Mutations in a minibinder against dTTP/UTP pyrophosphatase

The target was dTTP/UTP pyrophosphatase.

Target sequence: MNKPIILASASPRRRELLRQGGLSFKTAPAHVDERILDGERPETYAARLAQDKSRGAAKRLSSGIIIAADTIVVIESKILGKPADAPDAERMLGMLSGNMHRVITGLAVMDVGTGKMLTRTAITKVWFRSLSREQIASYVKGGEPLDKAGAYGIQGKGALLVEKIDGCYFNVVGLPLVLLSEMLNEFKVRLM

Starting binder sequence: MSSRKTIVEPEDDDGNIYRFVFEEDGTISEVTVFYPDGYLSTYNKLLIPEEALDLLREHGLIR

Backbone model:
């Protein structure tokens, strides 16, 4: 039985990655409360937001398999969100410069009809090269950082910021496709 | 504000922590497995793995 696939995300990067994975799908973004709970670990936070997005999208649907994700950047136990403005982007990039951080994606898959839901996390370590103030300002001036957690994306000119990674590249983009493929098998949806 | 749910967190031999959420009526609404390397997996009541239930039995927390 072929249930419709629904991506609960407005992210163009996630849409392209999912299309690259060979699925036909519709989108149904959901607004969720992004406040961190007291004592909440970053991986638990990302997982909870993914779950909340899937539940939010499910309210408007009678059937389907929902894919939801939430991607965060974590350095020294701090979660870096989207920068408020260019100076904030420069501040975040200064924190990341020459250091290792983690990119964590919470990923949820839900069958709307049954209520079955699986949630997992993906973690990728990312090392930034050392960046001068001028390099940071140049990157921010290009406009790429402002809609991205941690003020960068590994695609585009952001490829020049990242020295190496340990983990899934597609997780850093925003949708860990191998993990997603494994999770979808539990819902009888096969990518390979 | 806390809920009236009960949390039980047995550990298996590999260092994985299984966080079970029990509703007031004693049913399990979900289990989250926390792996030592920081990953997690959460299964709602329709997906609870048998090995998670076996861990509860080993700890005398269910029959």
């Amino acid at each position: 039985m072929n249930k419709p696939i629904i991506l609960a995300s407005a992210s163009p990067r996630r849409r392209e990655l999912l299309r690259q994975g060979g699925l036909s799908f519709k989108t149904a973004p959901a607004h969720v409360d992004e406040r961190i709970l007291d004592g909440e670990r970053p991986e638990t936070y990302a997982a909870r937001l993914a779950q909340d997005k899937s539940r939010g999208a499910a309210k408007r649907l009678s059937s389907g398999i929902i894919i939801a994700a939430d991607t965060i950047v974590v350095i020294e136990s701090k979660i870096l969100g989207k920068p408020a403005d260019a100076p904030d982007a420069e501040r975040m990039l200064g924190m990341l410069s020459g250091n290792m951080h983690r990119v964590i994606t919470g990923l949820a898959v839900m069958d709307v009809g049954t209520g079955k839901m699986l949630t997992r996390t993906a973690i990728t370590k990312v090392w930034f090269r050392s960046l001068s103030r001028e390099q940071i300002a140049s990157y921010v001036k290009g406009g790429e950082p402002l809609d991205k957690a941690g003020a960068y994306g590994i695609q585009g000119k952001g490829a020049l910021l990242v020295e190496k990674i340990d983990g899934c590249y597609f997780n850093v983009v925003g949708l860990p496709l191998v993990l997603l493929s494994e999770m979808l098998n539990e819902f009888k949806v096969r990518l390979m | 504000m806390s809920s009236r749910k009960t949390i039980v967190e047995p550990e298996d031999d590999d260092g994985n922590i299984y966080r079970f959420v029990f509703e007031e009526d004693g049913t399990i609404s979900e289990v989250t497995v926390f792996y030592p390397d920081g990953y997690l997996s959460t299964y709602n009541k329709l997906l609870i793995p048998e090995e998670a239930l076996d861990l509860l039995r080993e700890h005398g927390l269910i029959r």

All structures and binding effects described here were predicted by computation, and none was measured in a laboratory.

The first variant was Y39T, on the binder's fourth strand, where Y39 lay against target A122 and I123 and hydrogen bonded to the I123 backbone. Predicted affinity was far lower than for the starting design, and no reliable bound structure emerged. At this stage, the interface probably depended on contacts that needed tyrosine's reach.

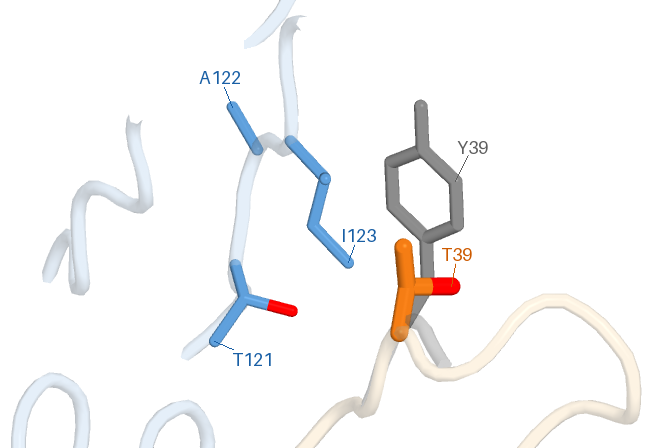
Y39T is overlaid on the earlier pose near target T121, A122 and I123, with the old side chain gray, the new one orange and target residues blue. Here and below, any dashes link polar atoms that lie close in one sampled model; the discussion ignores those that don't recur across predictions.

Next came F34Q+N44R. Binder F34, on the third strand, only grazed target T44. Binder N44, on the fourth, touched target K116 and M117, paired backbones with M117, and hydrogen bonded through its side chain to the G115 and M117 backbones. The predicted effect was strongly negative, leaving the binder's placement uncertain. Losing asparagine's bonds was a plausible cause, although neither mutation was tested alone.

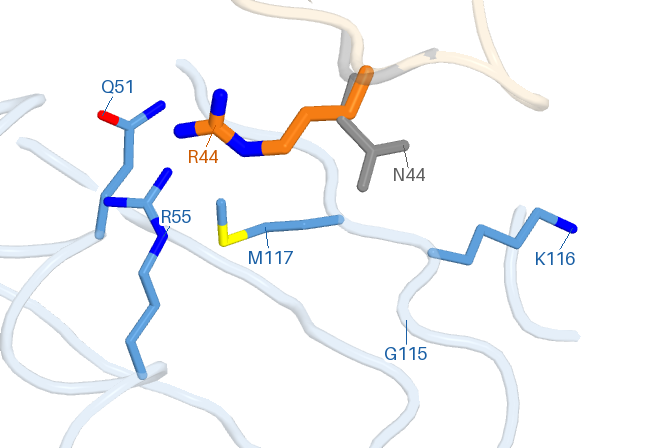
N44R is overlaid on the earlier pose near target G115, K116 and M117.

L40A shortened a fourth-strand leucine that touched E43, T44 and A47 on a target helix and T121 on a target strand, with backbone hydrogen bonds to T121. The variant greatly underperformed the starting design in silico and had no dependable pose. Alanine can make the same backbone bonds, which suggested that leucine's bulk mattered.

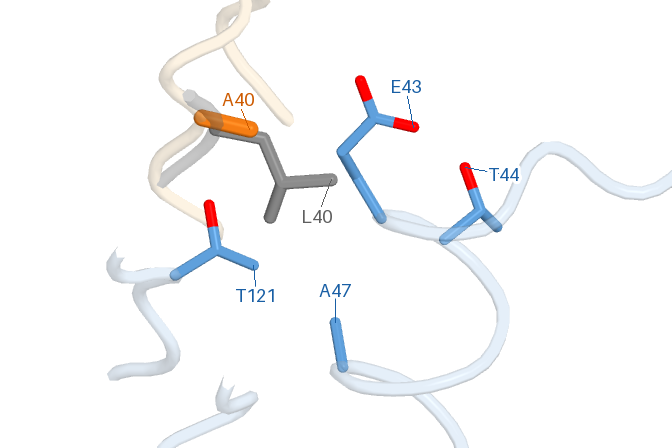
L40A is shown with target E43, T44, A47 and T121.

L40E put a charge in place of that leucine, between the target helix and T121. Predicted affinity was again far lower, with no clear binding arrangement. Glutamate probably could not replace leucine's nonpolar packing, and target E43 may have repelled it.

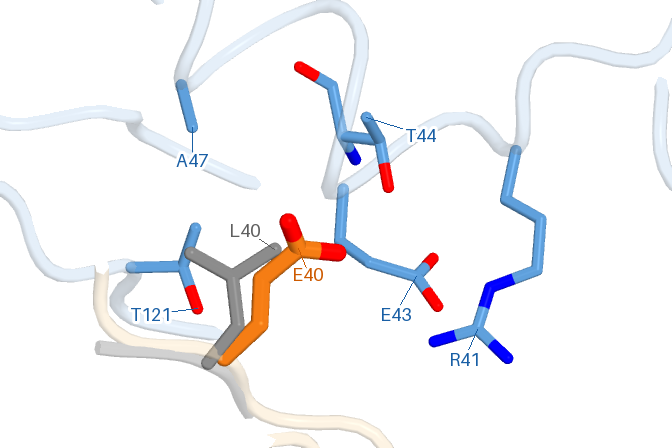
L40E is overlaid on the earlier pose near target E43, T44, A47 and T121.

Y39V returned to the tyrosine beside target A122 and I123. Its predicted effect was strongly negative, and the complex could not be modelled with confidence. Like threonine, valine presumably fell short of the ring's contacts in this background. The starting design remained the running best.

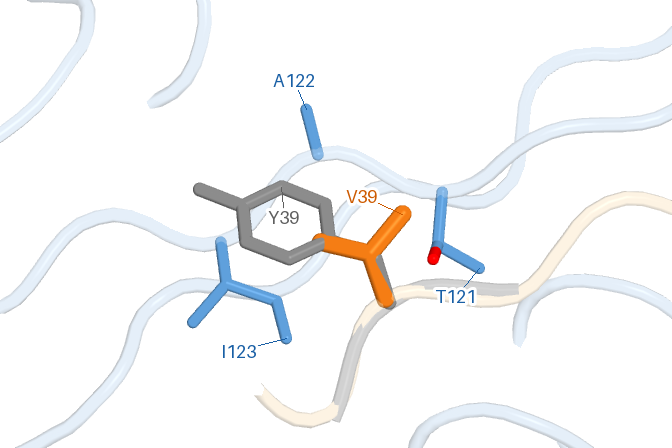
Y39V is overlaid on the earlier pose near target T121, A122 and I123.

T42I changed the middle of the fourth strand, where threonine's only contact was backbone pairing with target T119. Predicted affinity was higher, and this variant became the running best. Isoleucine kept the pairing and added side-chain packing against T119, although binder L40 lost touch with target A47. A larger nonpolar side chain that still suited a strand likely explained the gain.

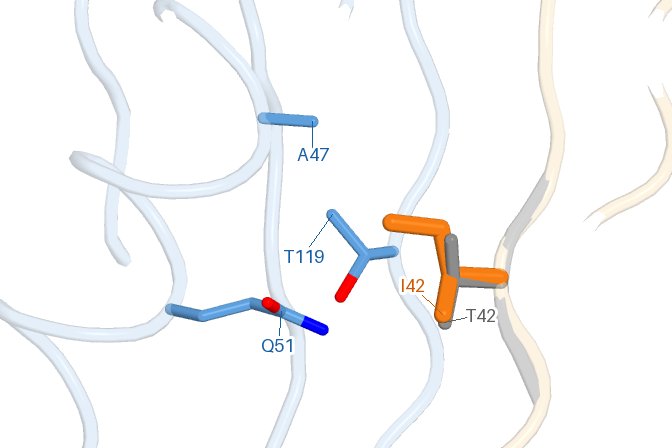
T42I is shown with target A47, Q51 and T119.

I42L exchanged that isoleucine, with its packing and backbone bonding to target T119, for its isomer. In silico, the variant underperformed the running best by a wide margin. The backbone pairing survived, but the packing disappeared. Shape seemed to matter here: isoleucine branches next to the backbone, whereas leucine branches one carbon farther out.

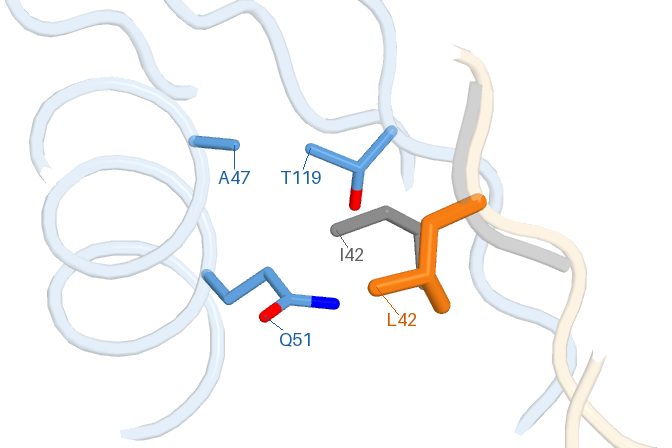
I42L is shown with target A47, Q51 and T119.

N44V+L46E altered the asparagine bonded to target G115 and M117, along with a loop leucine resting on target G115 and K116. The predicted effect was negative. V44 retained only packing and backbone pairing with M117, and E46 touched only K116. New contacts from binder K45 to target G115 and binder L47 to target F187 apparently did not compensate. Either mutation could have been responsible.

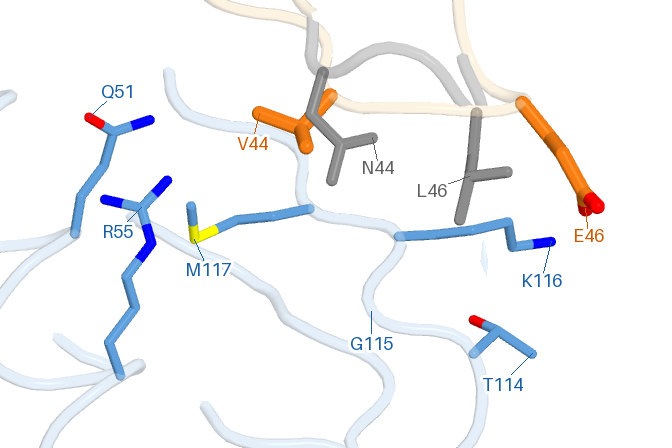
N44V+L46E is shown with target G115, K116 and M117.

Y43E replaced a fourth-strand tyrosine that leaned on target L118 and hydrogen bonded to target R120. Predicted affinity was much lower, and no trustworthy pose remained. Although glutamate can pair with arginine, it probably could not stand in for an aromatic ring against the nonpolar L118.

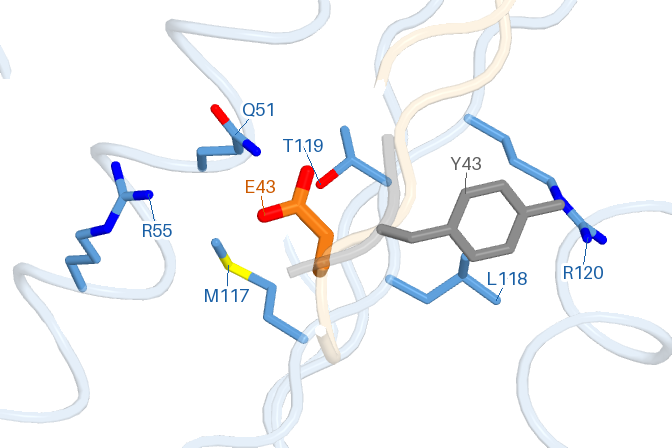
Y43E is overlaid on the earlier pose near target L118, T119 and R120.

L40P placed proline where leucine touched target E43, T44 and T121 and paired backbones with T121. The variant underperformed heavily in silico, with no convincing placement on the target. Proline lacks a backbone amide hydrogen and fits poorly within strands, so it likely disrupted both pairing and packing.

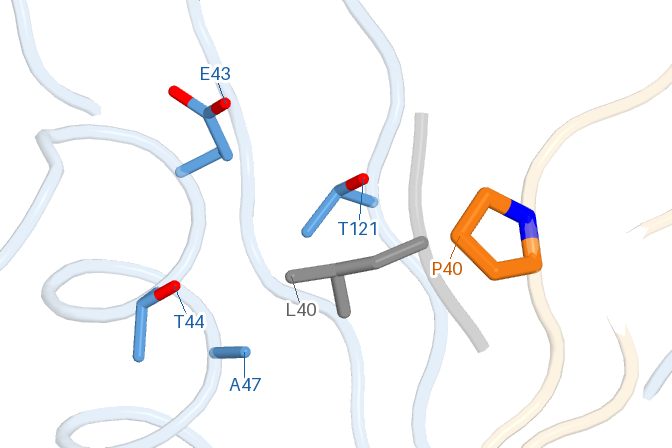
L40P is shown with target E43, T44, A47 and T121.

Y39T was then tried with I42 present, the tyrosine still touching target A122 and I123 and bonding to the I123 backbone. This time the predicted effect was positive, and the running best became T42I+Y39T. Threonine sat against target T121 and I123 without that hydrogen bond. Perhaps I42 secured the strand enough for a small, strand-favoring residue to serve, but the contacts alone did not explain the reversal.

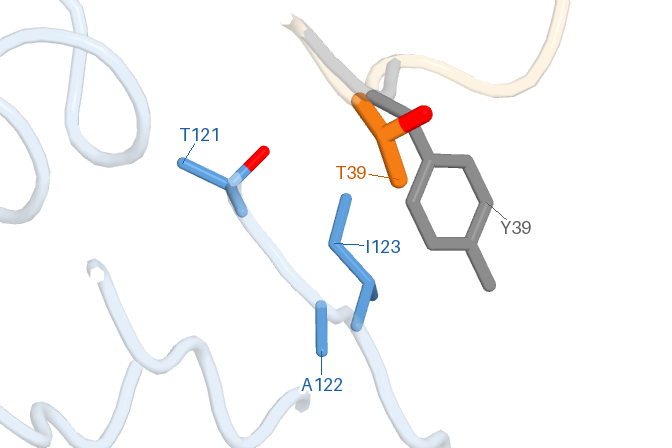
Y39T is shown with target T121, A122 and I123.

E30N removed a charge on the binder's third strand, where glutamate just brushed target Q51. Predicted affinity was essentially unchanged, and the mutation was not kept. Asparagine made no lasting target contact, suggesting that the original touch contributed little.

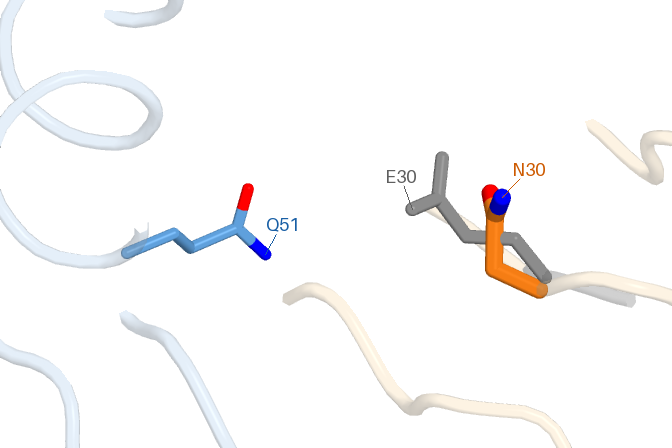
E30N is shown with target Q51.

P36K changed a binder loop proline that had no consistent contact with the target. The predicted effect was about neutral, so the running best stood. Lysine found no regular partner either, probably because it lay too far from the interface.

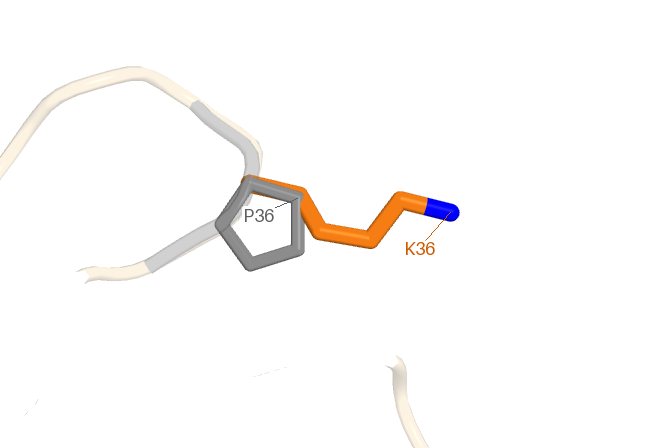
P36K is shown with no target residue near enough to draw.

I42N put a polar side chain where isoleucine packed and paired with target T119. This variant underperformed the running best in silico. Asparagine preserved the backbone pairing and gained a hydrogen bond to target Q51, but lost the T119 packing. The new bond apparently repaid only part of what isoleucine had supplied.

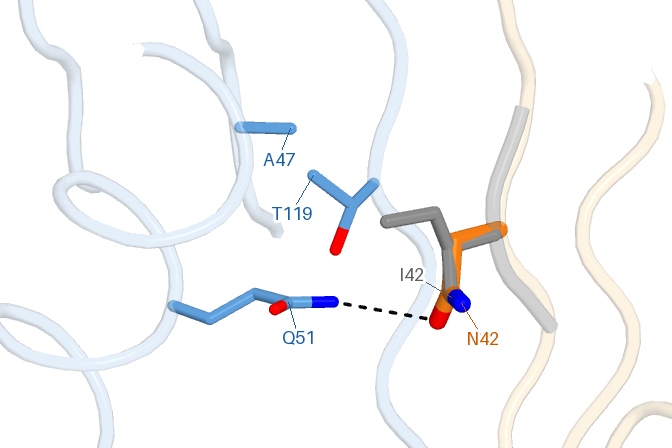
I42N is shown with target A47, Q51 and T119.

L47A+L56A trimmed two binder leucines. L47, in a loop, touched target K116, M117 and L118, while L56, in the helix, had no persistent target contact. Predicted affinity was higher, and both mutations joined the running best. A47 touched only K116, and A56 stayed out of the interface. The reduced contact did not explain the gain, and neither mutation could be credited separately.

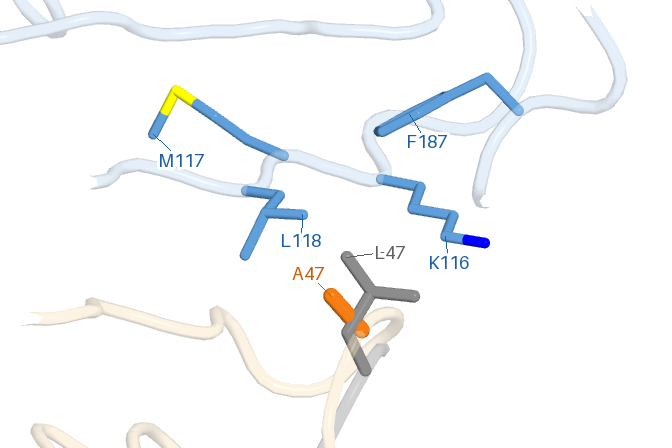
L47A is shown with target K116, M117, L118 and F187.

I42V+N44I changed both the isoleucine against target T119 and the asparagine bonded to target G115 and M117. The predicted effect was strongly negative. V42 kept its packing and pairing with T119, and I44 did likewise with M117, but asparagine's side-chain bonds and its contact with target K116 were gone. Binder K45 replaced L46 against G115. These changes pointed toward position 44, though a cost from the smaller valine could not be excluded.

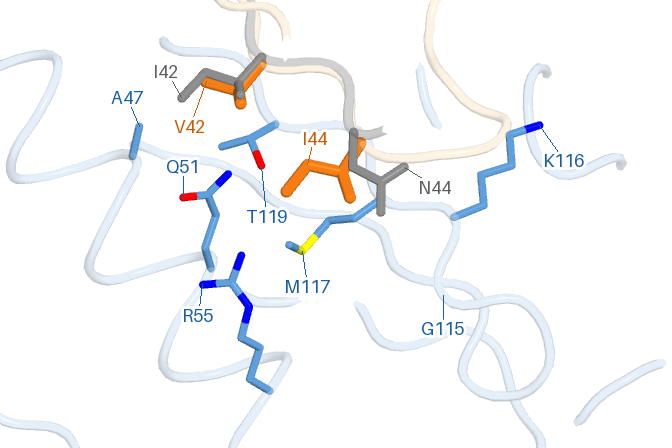
I42V+N44I is shown with target G115, K116, M117 and T119.

L40P was repeated on the updated running best, whose leucine touched target E43 and T121 and bonded to T121 through its backbone. Predicted affinity was far lower. Proline still touched T121, but the hydrogen bonds and E43 contact vanished, and binder T39 lost its own contact with T121. This supported the idea that proline broke the strand pairing.

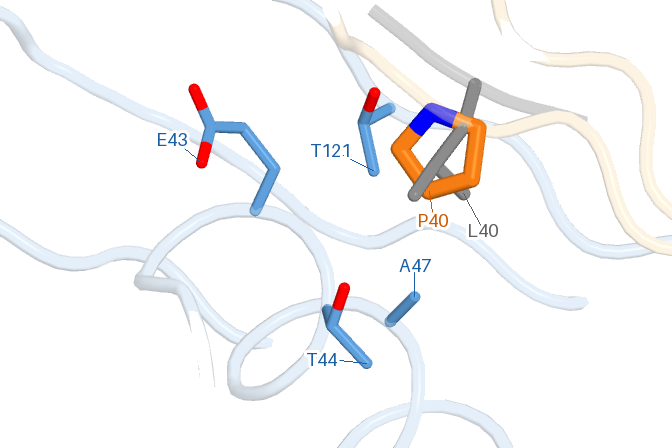
L40P is shown with target E43, T44, A47 and T121.

The best design overall was Y39T+T42I+L47A+L56A, with a predicted affinity far higher than that of the starting design.

Final binder sequence: MSSRKTIVEPEDDDGNIYRFVFEEDGTISEVTVFYPDGTLSIYNKLAIPEEALDLAREHGLIR

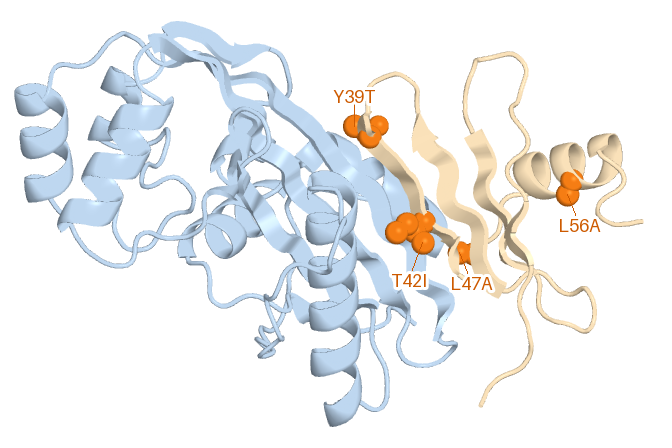
The final complex is shown with the target pale blue, the binder pale orange and side chains that differ from the start as orange spheres.

Taken together, the predictions favored a binder strand running along the target's strand, with binder L40, I42 and N44 pairing backbones with target T121, T119 and M117, respectively. They favored leucine's nonpolar bulk at position 40 and isoleucine's branched shape at 42. Tyrosine was preferred at 43, against target L118 and R120, and asparagine at 44, where its side chain bonded to the target backbone, although that position was only ever changed alongside another. Binder S41 also bonded to R120 but was never varied, while binder L46 and A47 rested against target K116.

The predictions disfavored alanine, glutamate or proline at binder position 40, leucine or asparagine at 42, and glutamate at 43, and were indifferent to the mutations at 30 and 36. At position 39, the preference depended on the rest of the strand: tyrosine was favored with T42, and threonine once I42 was in place.